# Substitutions in a minibinder against Cmr5

The target was the CRISPR type III-B/RAMP module-associated protein Cmr5 from Pseudomonadota.

Target sequence: MSKPTLEQQRAQDAWSRCGDYTKEDVNIVKGLPALIMNSGLMQVLAFCHGKKGANEKVAQHLRAWLAKRFEGTARAVDFEPFMQALLNAKPADYQAITAEAFAWLRWMRQMAPARNADKGG

Starting binder sequence: SLTIEELERLKDEAEEKFDETFDAFVYALDNGDPDAEEYKQAFDRFQQAAQNYQRRIEALEAAESQ

Predicted complex (target, then binder):
């Protein structure tokens, strides 16, 4: 039996996370790729944490996926230890974590609106 | 003179193109493709278009509620 591919793992995590997303949650997660591109992963995670509410909910889901993928570098899901891990990460690891965030967010952008539209129907 | 319905369609189209170029960007990153910057510029343009349509929709909705 083969293990799920990385793409399958990304898609499965996204599917499970977005099941109860509200319209507000969907709008937040759809906007994250551009924010990360323009401001960087750490700044966006800090922004979301400071905003609380739905912003922090979505950011926590992103941190949880990244912690699962990079447990040797960024093992904790909680905001402060996760941010400390990013501060201490080697440049190559930080770049890999950021690229993984984009790959996961691609699935979230597709799945979150689709699942929310079913609720509106 | 575009209606709210027409603006919603244009916004949806811009968002589809954003997703297409974002998918290309993610693929380019995964494969070390130097064209990643080109895809980034494209999805930035589509995001701006979608935001502009959304602002116009909100302005029309505000006018209708007065």
């Amino acid at each position: 039996m083969s293990k799920p591919t990385l793409e399958q793992q990304r898609a499965q995590d996204a599917w499970s996370r977005c099941g109860d997303y509200t319209k507000e949650d969907v709008n937040i997660v759809k906007g994250l790729p551009a924010l990360i591109m323009n401001s960087g992963l750490m700044q966006v995670l800090a922004f979301c944490h400071g905003k609380k509410g739905a912003n922090e909910k979505v950011a926590q889901h992103l941190r949880a996926w990244l912690a699962k993928r990079f447990e040797g570098t960024a093992r904790a899901v909680d905001f402060e230890p996760f941010m400390q891990a990013l501060l201490n990460a080697k440049p190559a690891d930080y770049q890999a974590i950021t690229a993984e965030a984009f790959a996961w967010l691609r699935w979230m952008r597709q799945m979150a609106p689709a699942r929310n539209a079913d609720k509106g129907g | 003179s575009l209606t709210i319905e027409e603006l919603e369609r244009l916004k949806d189209e811009a968002e589809e193109k954003f997703d297409e170029t974002f998918d290309a960007f993610v693929y380019a990153l995964d494969n070390g493709d130097p064209d990643a910057e080109e895809y980034k510029q494209a999805f930035d343009r589509f995001q701006q278009a979608a935001q502009n349509y959304q602002r116009r929709i909100e302005a029309l909705e505000a006018a209708e509620s007065q």

All structures and binding effects described here were predicted by computation, and none was measured.

## Trial 1: E15F

E15F, in binder helix 1, was disfavored by the calculation relative to the starting design, which remained the baseline. It traded a negative charge for an aromatic ring. Neither version could be placed reliably on the target, so no contact explained the result.

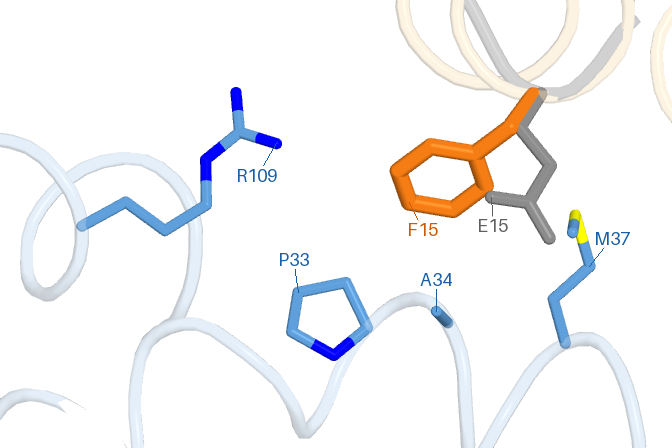
E15F near target P33, A34, M37 and R109, with the old binder laid onto the new pose, the old side chain gray, the new one orange and target residues blue. Here and below, any dashes link polar atoms that lie close in one sampled model; a bond that most other predictions lack is treated as absent in the text.

## Trial 2: V26Y and Q47W

With V26Y in helix 1 and Q47W in helix 2, the modelled interaction got weaker, and the pair was dropped. Both added aromatic bulk, but the binding mode stayed uncertain and neither could be blamed individually.

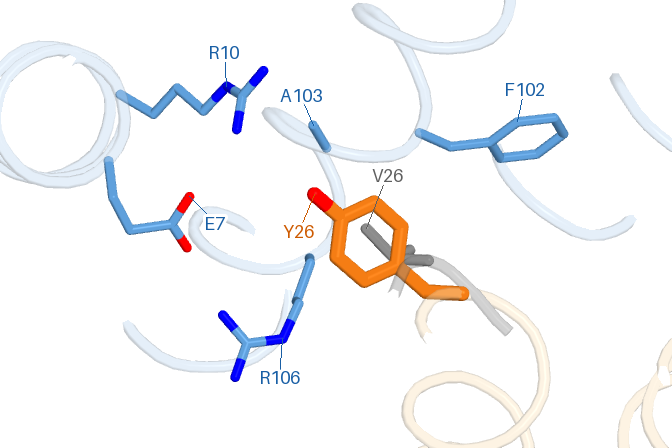
V26Y with target E7, R10, F102, A103 and R106.

## Trial 3: F25Y

F25Y left the modelled interaction about the same and was not kept. Adding a hydroxyl to this helix 1 ring did not settle where the binder sat.

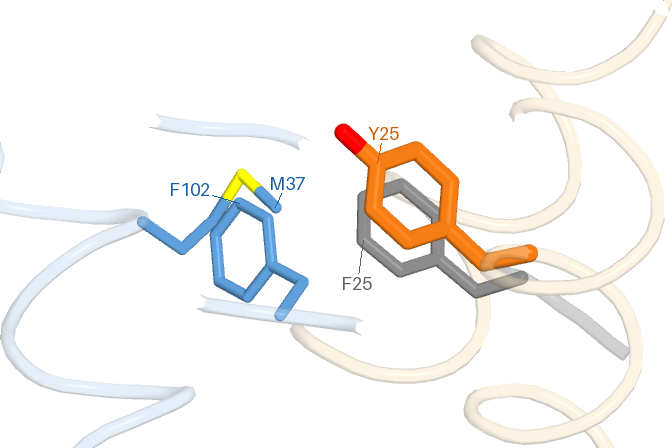
F25Y with target M37 and F102.

## Trial 4: F18Y and D30L

F18Y and D30L, both in helix 1, were together neither favored nor disfavored by the calculation, so the baseline stood. One added a hydroxyl and the other removed a charge, with no dependable contacts to interpret.

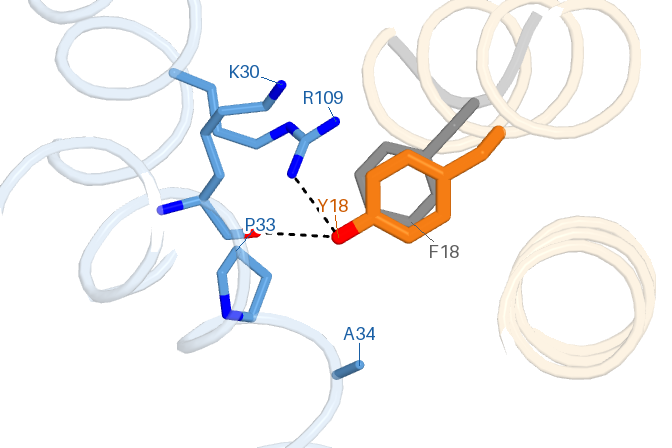
F18Y with target K30, P33, A34 and R109.

## Trial 5: F22L and D23I

F22L with D23I was predicted to destabilize the complex and was discarded. Aliphatic side chains replaced a neighboring ring and acid on helix 1. With the pose unresolved, the cause remained open.

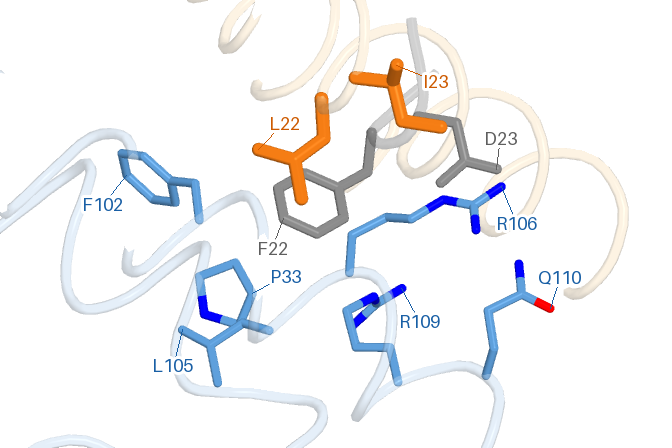
F22L and D23I with target P33, F102, L105, R106, R109 and Q110.

## Trial 6: F18M and D23M

Combining F18M and D23M made little difference to predicted binding, and neither was retained. Two flexible, nonpolar methionines on helix 1 still left the binder without a well-defined position.

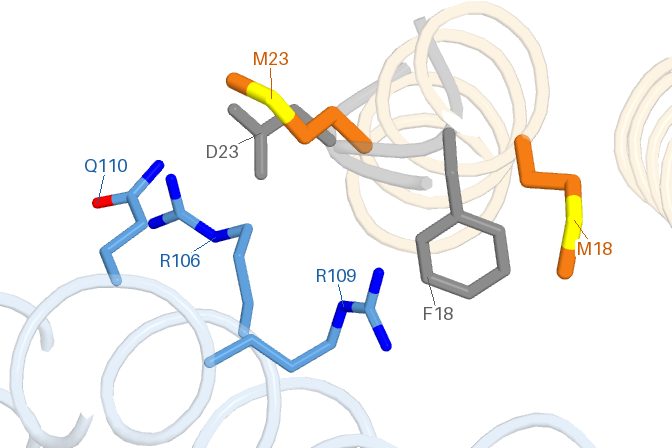
D23M and F18M with target R106, R109 and Q110.

## Trial 7: D44L

D44L, in helix 2, made the modelled interaction stronger and became the baseline. The binder now adopted a credible pose, with its L44 resting against target A34 and M37. Leucine probably suited this nonpolar patch because it could cover it without the cost of stripping water from a charged aspartate.

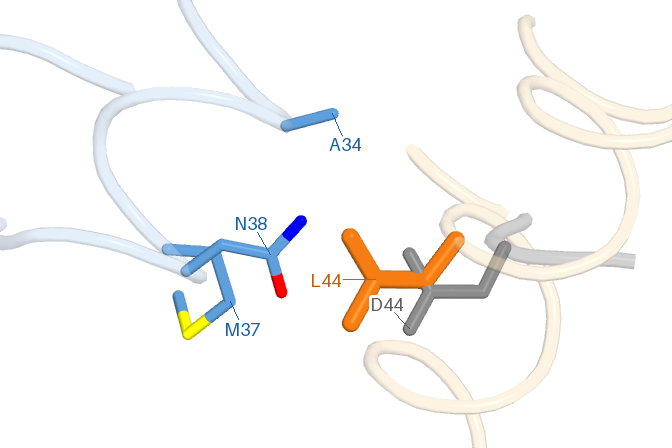
D44L with target A34, M37 and N38.

## Trial 8: E15D and V26E

E15D plus V26E was strongly disfavored by the calculation and was rejected. In the baseline, binder E15 formed a salt bridge with target K30, while binder V26 lay against target F102, A103 and R106. The variant no longer had a reliable pose. The shorter aspartate may have reached the lysine poorly, and glutamate may have put charge on a largely nonpolar surface, but the trial did not separate these effects.

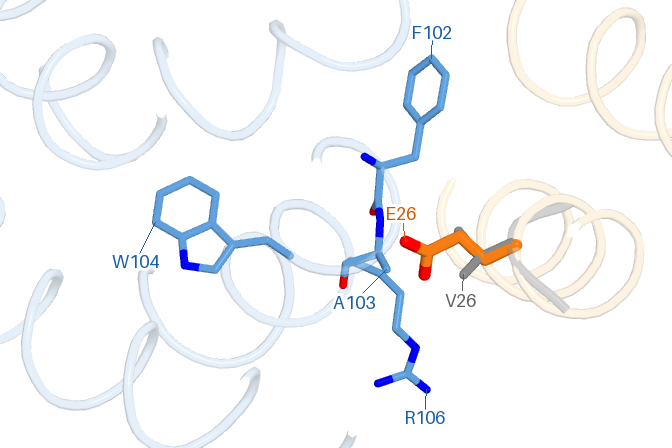
V26E with target F102, A103, W104 and R106, the variant laid onto the earlier design's pose.

## Trial 9: F18Y and L29W

After F18Y and L29W, the modelled interaction got weaker, leaving the baseline unchanged. Binder F18 had touched target R109, and binder L29, further along helix 1, had touched target A99. With the larger side chains, the placement became uncertain. Crowding was a possible cause, though it could not be assigned to either site.

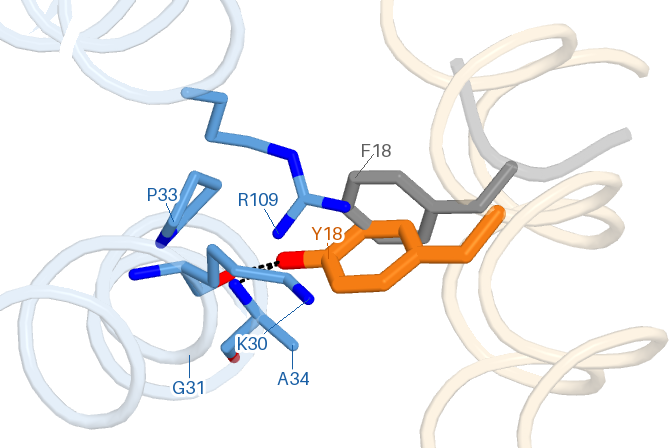
F18Y with target K30, G31, P33, A34 and R109.

## Trial 10: Y27D and Q47W

Y27D and Q47W together were predicted to stabilize the complex, and both entered the baseline. On helix 1, Y27 had made no consistent contact, whereas D27 formed a salt bridge with target R106. On helix 2, Q47 had met only target A34, while W47 also covered target K30 and G31.

Either the charge pair or the broader packing could have helped. Q47W had also been part of the disfavored pair in trial 2, on a different baseline, so tryptophan here was no guarantee of a gain.

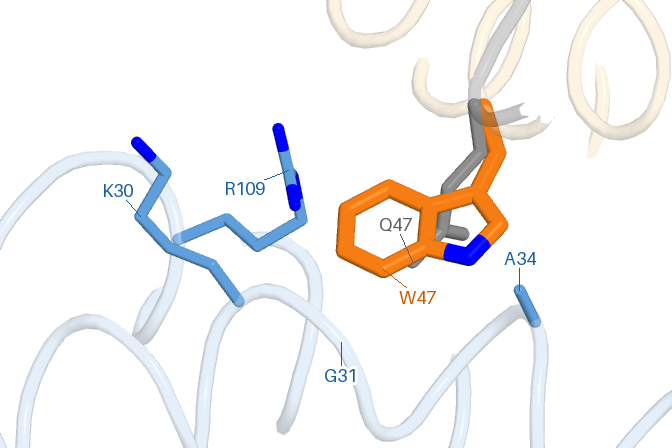
Q47W with target K30, G31, A34 and R109.

## Trial 11: F22Y

F22Y was roughly neutral in the calculation and was not adopted. Binder F22 had nestled among target P33, F102, L105, R106 and R109. Tyrosine added a hydrogen bond to the backbone of target F102 but gave up L105 and R109, and binder F43 lost contact with target P33. The new bond and the lost packing plausibly cancelled out.

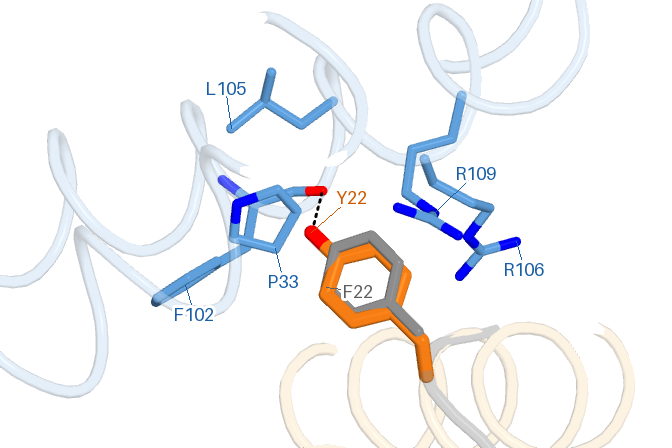
F22Y with target P33, F102, L105, R106 and R109.

## Trial 12: D30E

D30E was favored by the calculation and carried forward. Both acids formed a salt bridge with target R10 and sat near the like charge of target E7, so the contacts alone did not explain the gain. The extra methylene may have allowed a better compromise between attraction and repulsion.

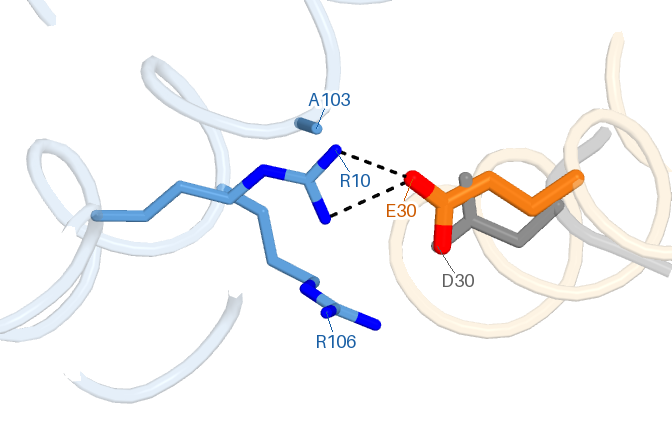
D30E with target R10, A103 and R106.

## Trial 13: F25S

F25S made the modelled interaction much weaker, so phenylalanine stayed. Its ring had packed against target M37 and F102, while the small, polar serine made no lasting contact. Binder D23 also lost its salt bridge to target R106, and a new contact between binder Q41 and target M37 evidently did not compensate. The ring probably both covered nonpolar surface and held helix 1 in position.

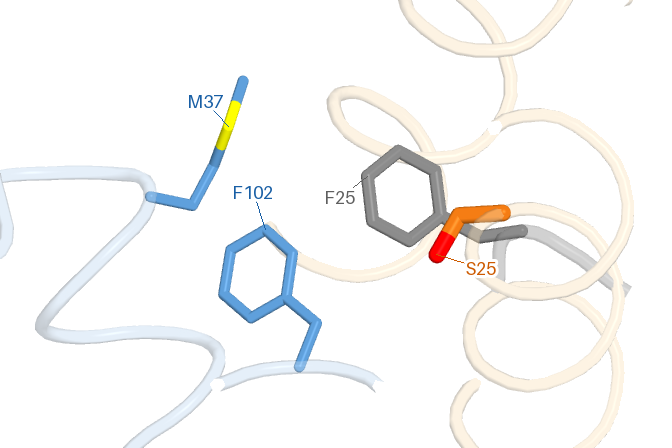
F25S with target M37 and F102.

## Trial 14: E15R and F22Y

Pairing E15R with F22Y was predicted to destabilize the complex greatly, and the baseline was kept. Binder R15 lost the glutamate's salt bridge to target K30 and found no steady partner. Binder Y22 again bonded to the backbone of target F102 and lost L105, while binder F18 lost target P33.

Because F22Y alone had been neutral on the previous baseline, the charge reversal near a target lysine was the likelier cause, although a combined effect remained possible.

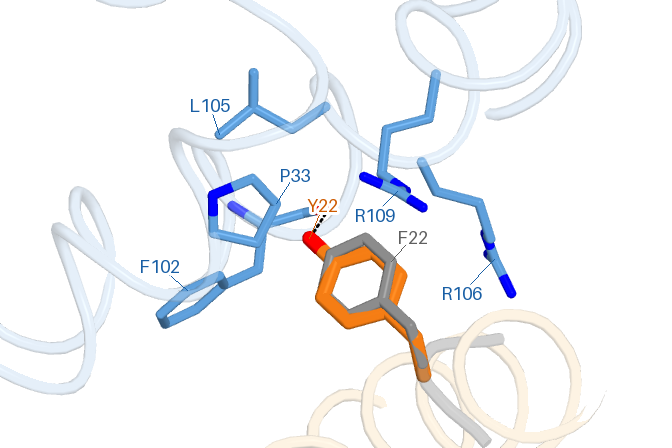
F22Y with target P33, F102, L105, R106 and R109.

## Trial 15: F18A and W47H

With F18A and W47H, the modelled interaction got stronger, and both joined the baseline. Binder F18 had leaned on target P33 and R109, whereas A18 only grazed R109. Binder H47 kept target A34 but let go of K30 and G31.

Meanwhile, binder F22 gained target M37, and binder F43 gained target A34 and R109. Trimming two bulky residues may have let these other rings settle closer, though neither substitution was tested alone.

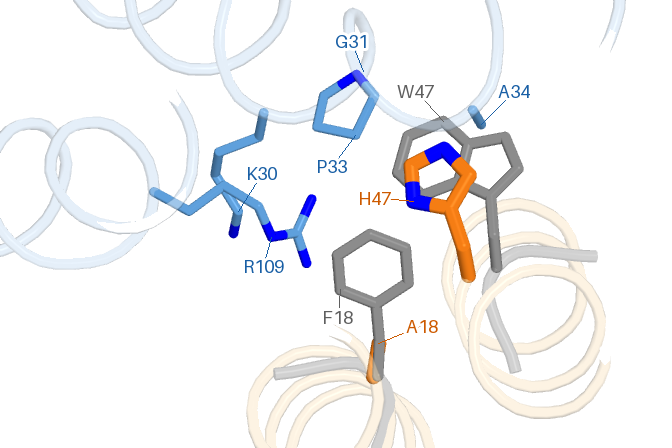
W47H and F18A with target K30, G31, P33, A34 and R109.

## Trial 16: E38K

E38K left predicted binding essentially unchanged and was not kept. Neither side chain at this helix 2 position engaged the target consistently, which probably explained why a charge reversal mattered so little.

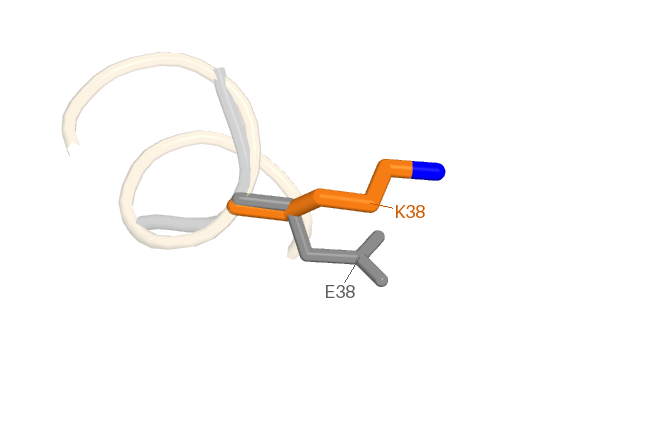
E38K, with no target residue close enough to be drawn.

## The design with F18A, Y27D, D30E, D44L and Q47H

The best design overall came from trial 15. The calculation favored it far above the start and gave it a confident interface.

Final binder sequence: SLTIEELERLKDEAEEKADETFDAFVDALENGDPDAEEYKQAFLRFHQAAQNYQRRIEALEAAESQ

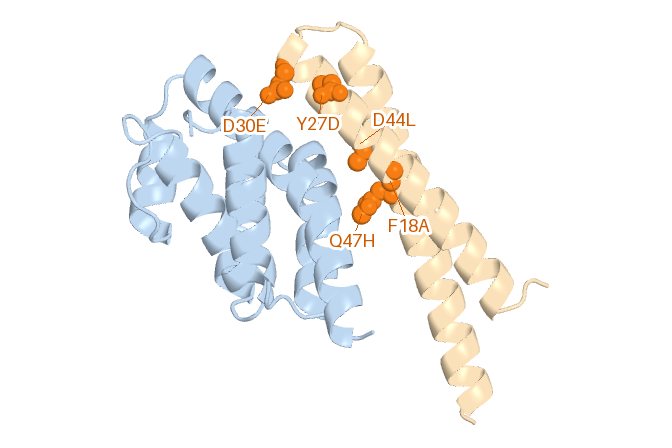
The whole final complex, with the target pale blue, the binder pale orange and side chains that differ from the start as orange spheres.

## What the predictions favored against Cmr5

The predictions favored a nonpolar core built from both binder helices. On helix 1, aromatic F22 and F25 and compact V26 covered the surface around target M37, F102 and R106. On helix 2, F43 and L44 covered target A34 and M37, flanked by binder K40 and H47. The clearest single-substitution evidence supported a ring at position 25 and leucine over aspartate at 44.

Around that core, the models paired binder acids with the target's basic residues: E15 with K30, D19 with R109, D23 and D27 with R106, and E30 with R10. Glutamate was preferred to aspartate at binder position 30, and the smaller A18 and H47 were favored as a pair over bulkier rings.

The calculations argued against shrinking binder F25 to serine and against replacing binder E15, since every variant that did so fared worse. Charge or bulk at 26, tryptophan at 29, and leucine at 22 with isoleucine at 23 also looked risky, although that evidence came only from paired substitutions.